# Side-chain chemistry of a minibinder against a Corallococcus integron gene cassette protein

The site on this Corallococcus integron gene cassette protein posed a problem of mixed chemistry: hydrophobic side chains and exposed backbone lay among both acidic and basic groups. A 92-residue minibinder had to cover this surface while finding partners for the polar atoms it buried.

Target sequence: MAVYSVAHLGGEFEQGPLSDIFDKLWRELECSDGEHQTVSVKHETEWCLSLYPSGRLVWENVEEDVAPRHMMGVSRETVMALWTALSEGNLSLIDQQPWGSGYGRDVIVIRDGQDAQ

Starting binder: SLKKAIAAALKEEAKINKNFIFKVEKEGKEIFVEAYDKKKNQRVLSIAIFDKPSKKGNIIAKLIEQLKKAGVSDKTLELLKKSGINIEIDKQ

A model of the two together, with the target as the first chain:
């Protein structure tokens, strides 16, 4: 039974569990040529940790309209630990991180014909 | 601005197709557009385009091509073409 899925840098979708997938996602982002923007791990509850080239890590629910959270300059060690926690459904560990509010960028989110920020 | 024009067109699509959740973001001279498809339960579009006058035509055409592949309606694509600005292709 799949508990999580991943989105590769090019947008390719894969369902877990997958061996060594988090290291692969990290390496994809390290080697990006700047055209691809994010890799992510999404739990079956739709909670998602997305990593951007700048080291910005976004914690959001991709289907529920809840306020997103972010951290900047996140280390590889932290990303690996949090993606692992997410894949195991340990949302509490993730929620305890020192998140800042919002996306860390001026992002317009559009759902159901509305702007949500 | 280009970011706002793109967002306005995608708002019209979201009224027609409740399936999509779009994100539009600008960082420096780059505009990022993402689309999540709730029916497929996955991200179906992630593209960076540059907000440079000399390259807007190619960039908008690339965005339109990717949105078409994702299943965005022809109505929204036409709105993008109209509001995606008269980028003179001969300047590219």
């Amino acid at each position: 039974m799949a508990v999580y899925s991943v989105a590769h840098l090019g947008g390719e979708f894969e369902q877990g569990p997958l061996s060594d997938i988090f290291d692969k996602l990290w390496r994809e982002l390290e080697c990006s040529d700047g055209e691809h923007q994010t890799v992510s791990v999404k739990h079956e509850t739709e909670w998602c940790l997305s990593l951007y080239p700048s080291g910005r890590l976004v914690w959001e629910n991709v289907e529920e309209d809840v306020a997103p959270r972010h951290m900047m300059g996140v280390s590889r060690e932290t990303v690996m630990a949090l993606w692992t926690a997410l894949s195991e459904g340990n949302l509490s560990l993730i929620d305890q991180q020192p998140w800042g509010s919002g996306y860390g960028r001026d992002v317009i989110v559009i759902r159901d014909g509305q702007d949500a920020q | 601005s280009l970011k706002k024009a793109i967002a306005a067109a995608l708002k019209e699509e979201a009224k027609i197709n409740k399936n999509f959740i779009f994100k539009v973001e600008k960082e420096g001279k780059e505009i990022f557009v993402e689309a999540y498809d709730k029916k497929k339960n996955q991200r179906v579009l992630s593209i960076a385009i540059f907000d440079k006058p000399s390259k807007k035509g190619n960039i908008i055409a690339k965005l339109i091509e990717q949105l078409k592949k994702a299943g965005v309606s022809d109505k929204t694509l036409e709105l993008l073409k109209k509001s995606g600005i008269n980028i003179e292709i001969d300047k590219q």

All structures and outcomes were computed from predicted models of the interface, and none was measured. Mutations always refer to the binder, and each variant was built on and compared with the baseline, the best design up to that point.

## The first helix and the sheet

K11R/S46N pushed predicted binding upward and became the baseline. In the first helix, R11 preserved the lysine's contact with target I110 and salt bridge to D115. In the third strand, serine had only grazed target Q37, whereas N46 hydrogen-bonded to the backbone of Q37 and T38, plausibly through its longer reach. Binder A48 also gained a backbone bond with target E35, and binder N41 bonds to target E46 and E63.

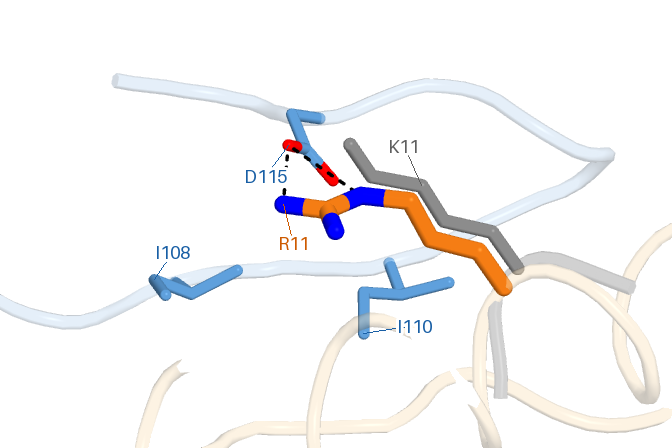
K11R near target I108, I110 and D115, with the old side chain gray, the new one orange and target residues blue. Throughout, dashed lines are the polar contacts of just the one model drawn; a bond that most other predictions lack is treated as absent in the text.

For R11Y/K23H/I47K, predicted affinity fell sharply, and no reliable complex emerged. First-strand K23 had paired with target E60 while lying against Y103 and V107. Histidine, shorter and mostly neutral, probably could not do both, although tyrosine also removed the charge facing target D115.

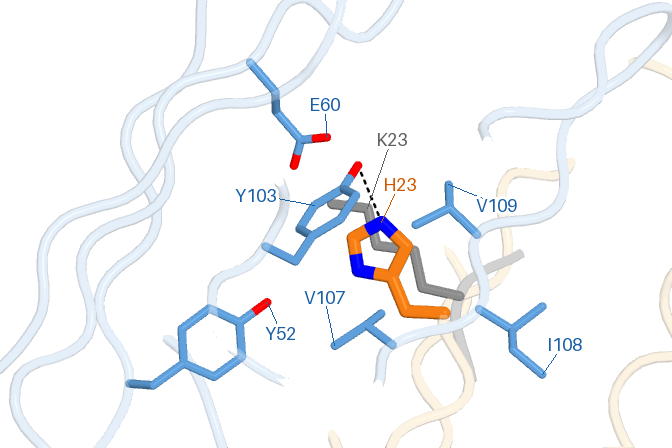
K23H near target E60, Y103 and V107.

Swapping in E25D/E27Y gave a weaker binder in the model. On the first strand, the shorter D25 traded a salt bridge with target R56 for one with R105, while Y27 touched R105 without glutamate's charge pairing. Two long acids apparently served these arginines better.

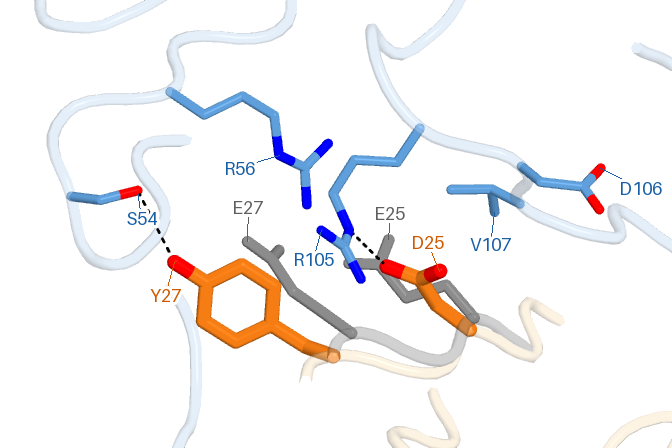
E25D/E27Y near target R56, R105 and V107.

With K23R/Q42Y, predicted association weakened greatly, leaving no trustworthy pose. Arginine retained the charge, so its broad head may have fitted poorly between target E60 and Y103. Alternatively, tyrosine may have crowded target F13, which third-strand Q42 had touched.

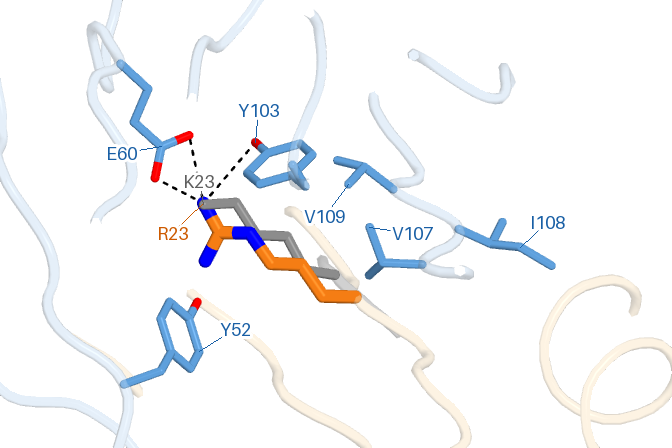
K23R near target E60, Y103 and V107.

K3N/R11K left predicted binding essentially unmoved, and the baseline stood. Helical N3 lost the lysine's bonds to target D106 and only brushed I108, while K11 still paired with target D115. The D106 interaction therefore seemed dispensable, and either base appeared adequate at position 11.

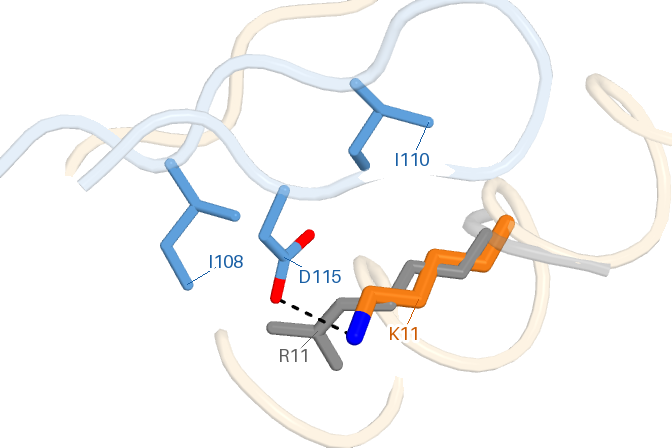
R11K near target I110 and D115.

For A7V/Q42R, predicted affinity rose, and both mutations were carried forward. Helical A7 had touched target I108 alone, whereas the larger valine also reached I110, suggesting better coverage of this hydrophobic patch. R42 lay against target F13 as glutamine had, so the contacts did not reveal its share.

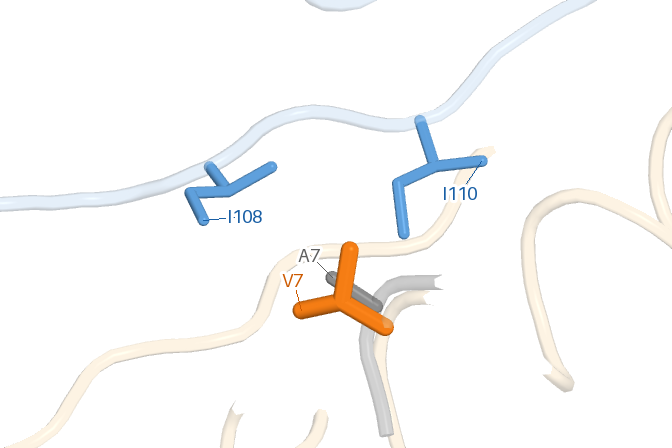
A7V beside target I108 and I110.

## The sheet face and its neighbors

Introducing E27A/R42A produced a much weaker binder in the prediction. A27 gave up the salt bridge to target R105. A42 still touched target F13, but neighboring binder N41 lost its bonds to target E46 and E63, so both sites may have suffered.

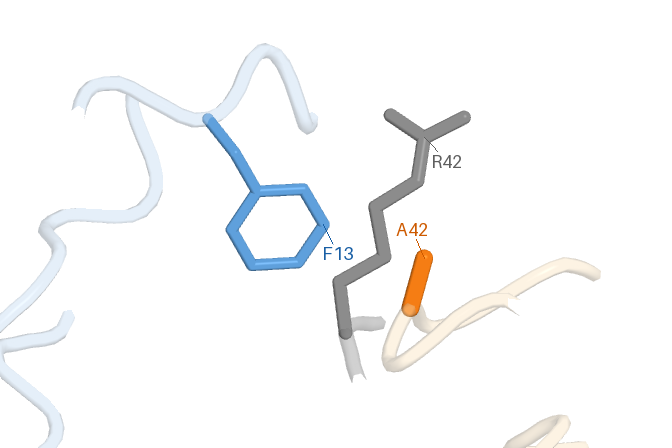
R42A beside target F13.

With F32H/N46S, modelled association weakened. Second-strand F32 had rested on target Q37, T38 and Y52, and N46 had bonded to the backbone of target L9 and T38. Neither replacement held a stable contact, consistent with histidine being too polar and serine too short.

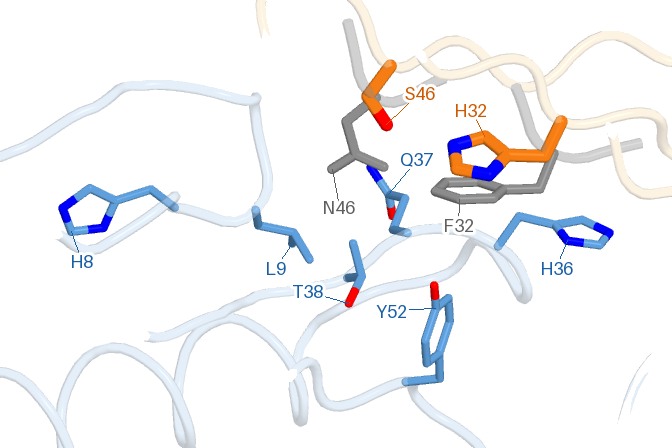
F32H/N46S near target L9, Q37, T38 and Y52.

A14M/K18H/K23H drove predicted binding far downward, with no dependable pose. Methionine added bulk where helical A14 had skimmed target I110 to D112, and the histidines replaced lysines paired with target D112 and E60. K23 was again a suspect, though not isolated.

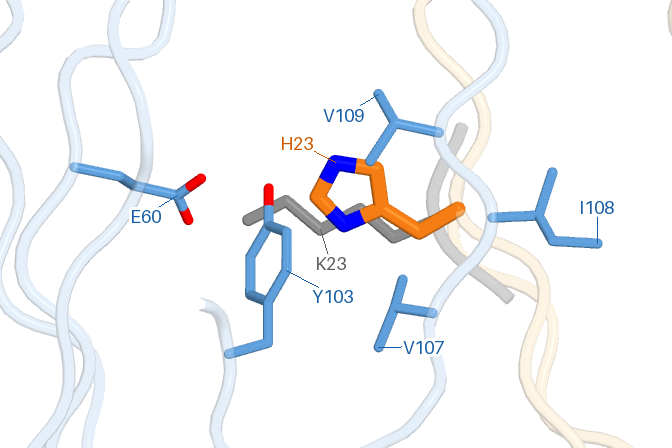
K23H near target E60, Y103 and V107.

For Y36H/R42W, computed affinity fell. Second-strand Y36 had lain against target K42 and V62 while hydrogen-bonding to E46 and E63, and the shorter histidine sustained none of this. W42 lost touch with target F13, so a larger ring did not ensure stacking.

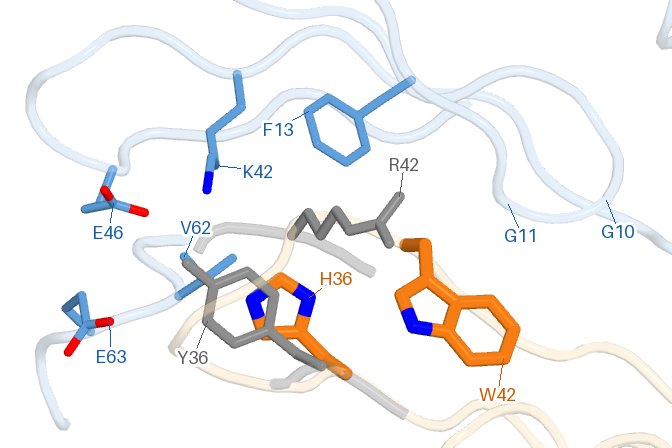
Y36H/R42W near target F13, K42, E46, V62 and E63.

Swapping in R11N/Y36M/I47T yielded a far weaker predicted binder that could not be placed reliably. Asparagine removed the charge facing target D115, and methionine lacked the hydroxyl suited to target E46 and E63. Third-strand I47 had been only marginally engaged, making the other changes likelier causes.

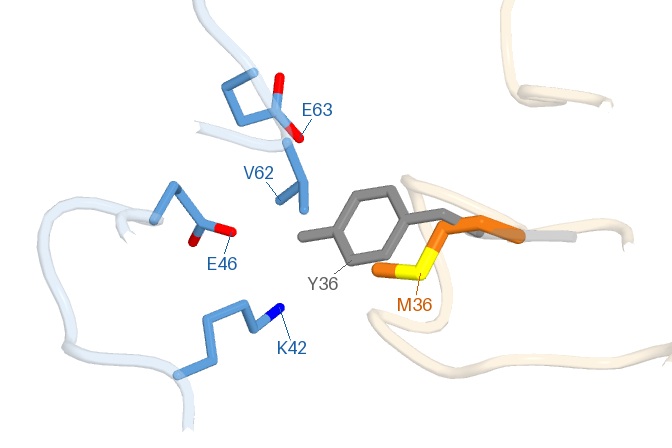
Y36M near target K42, E46, V62 and E63.

With V24M/R42S, predicted association weakened severely. First-strand M24 kept its backbone bond to target I108, and S42 still touched target F13. However, binder K3 and V7 both left target I108, suggesting that methionine might have displaced the helix.

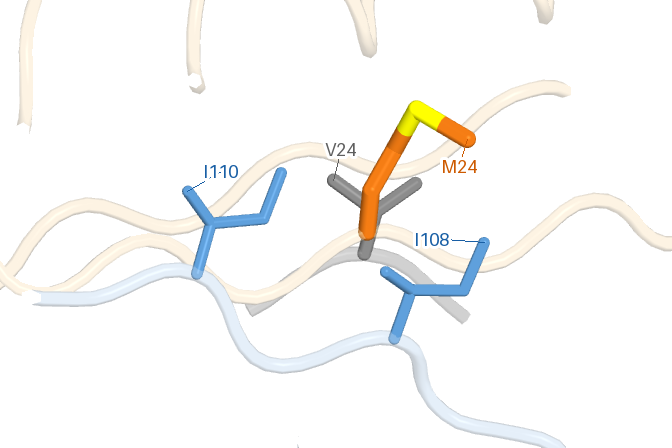
V24M beside target I108 and I110.

R11H/N41Y pushed modelled binding downward. H11 lost the salt bridge to target D115 and scarcely reached I110. Third-strand Y41 retained a backbone bond to target K42 but not asparagine's side-chain bonds to K42, E46 and E63. Both positions thus gave up acidic partners, a likely cost.

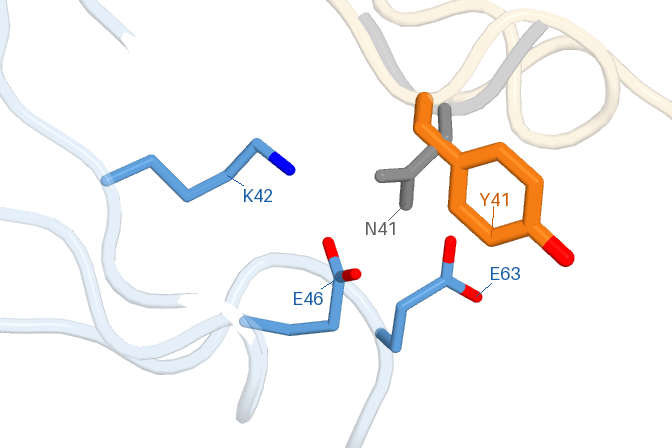
N41Y near target K42, E46 and E63.

For K23Q/R42N, predicted affinity dropped steeply, and no credible complex formed. Glutamine could not form lysine's salt bridge with target E60, and asparagine offered target F13 less surface than arginine had. Either could have been responsible.

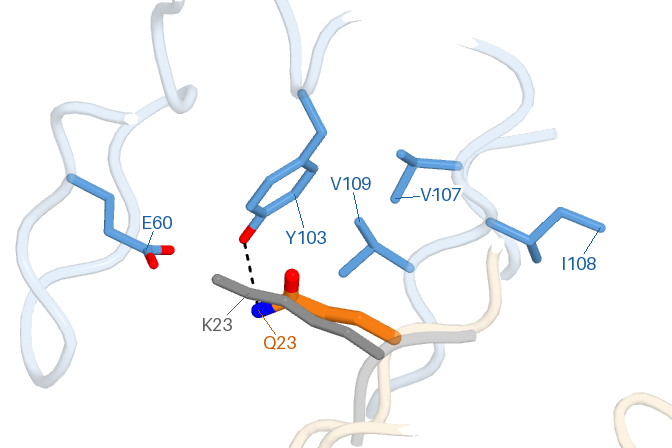
K23Q near target E60, Y103 and V107.

Introducing I21Y/E25R/R43L gave a much weaker binder in the model, without a reliable pose. R25 put a positive charge where glutamate had paired with target R56 and R105, probably causing repulsion. Tyrosine also added bulk beside target R111, and leucine could not reproduce arginine's bonds to the backbone of target H8 and T38.

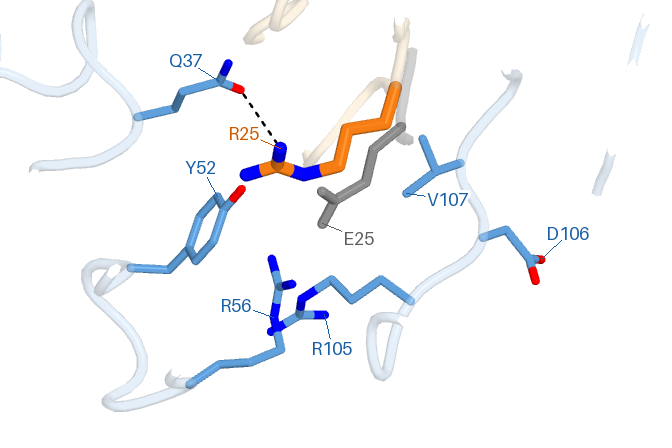
E25R near target R56, R105 and V107.

## The third strand and peripheral contacts

With F20E/E27I/N46F, predicted association weakened greatly, and the pose was unresolved. Isoleucine removed the acid facing target R105, and phenylalanine's ring could not hydrogen-bond to the backbone of target L9 and T38. First-strand F20 had hardly met the target, so glutamate there may instead have disturbed the binder's fold.

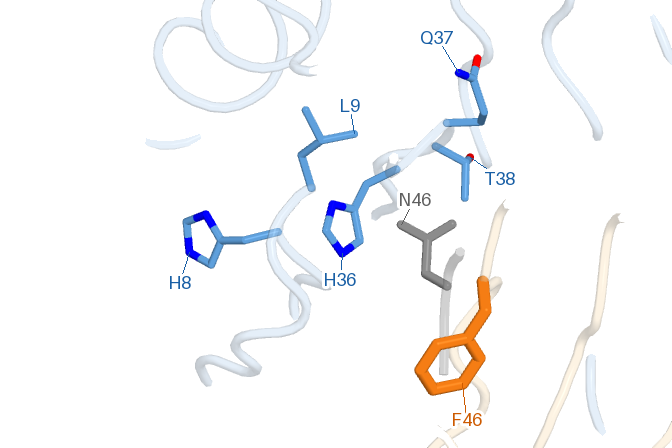
N46F laid onto the baseline's pose, near target L9, Q37 and T38.

K18P/I47F moved predicted binding upward and became the baseline. F47 settled against target E35, which isoleucine had only brushed, and adjacent N46 added contacts with target H36 and the Q37 backbone. In the loop, P18 still touched target D112 but lost lysine's salt bridge. Closer third-strand packing, or a stiffer loop, may have outweighed that loss.

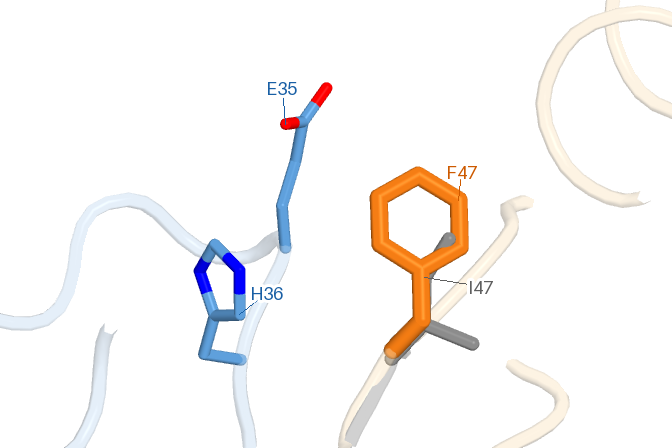
I47F beside target E35 and H36.

For N41K/R43Q/K56R, predicted affinity rose, and all three mutations were kept. K41 replaced neutral hydrogen bonds to target E46 and E63 with salt bridges, a plausible source of the gain. Q43 gave up arginine's bond to the target T38 backbone, while position 56, in the second helix, had no persistent target contact before or after.

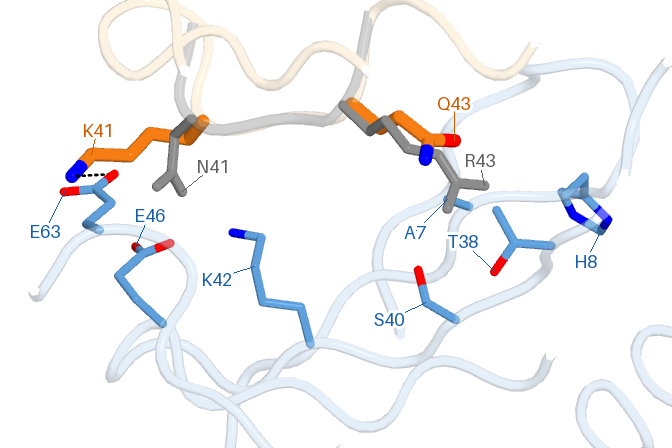
N41K/R43Q near target T38, K42, E46 and E63.

## Preferences of the site

The best design combined A7V/K11R/K18P/N41K/Q42R/R43Q/S46N/I47F/K56R. It had a confidently modelled interface and was predicted to bind far better than the starting binder.

Final binder: SLKKAIVAALREEAKINPNFIFKVEKEGKEIFVEAYDKKKKRQVLNFAIFDKPSKRGNIIAKLIEQLKKAGVSDKTLELLKKSGINIEIDKQ

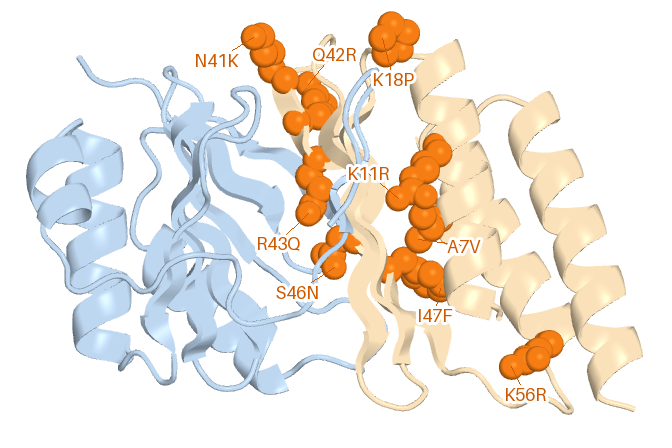
The final complex, with the target pale blue, the binder pale orange and side chains that differ from the start as orange spheres.

Because mutations always came in groups, individual preferences remained inferences. The predictions favored backbone pairing of binder F22, V24 and A48 with target I110, I108 and E35, supported by compact hydrophobic side chains at binder positions 7 and 24. Around this framework they favored matched charges: binder K23 against target E60, binder E25 and E27 against target R56 and R105, binder K41 against target E46 and E63, and a long base at position 11 near target I110 and D115. Binder F32, Y36 and F47 supplied aromatic packing, N46 an amide for the target backbone around T38, and R42 a long side chain against target F13.

The predictions argued against replacing binder K23, even with arginine, and against shortening, neutralizing or reversing the first-strand acids. Variants that removed the hydrogen-bonding groups of binder Y36 or N46, enlarged V24, or made position 42 small or aromatic also fared worse. Salt bridges from binder positions 3 and 18 appeared expendable.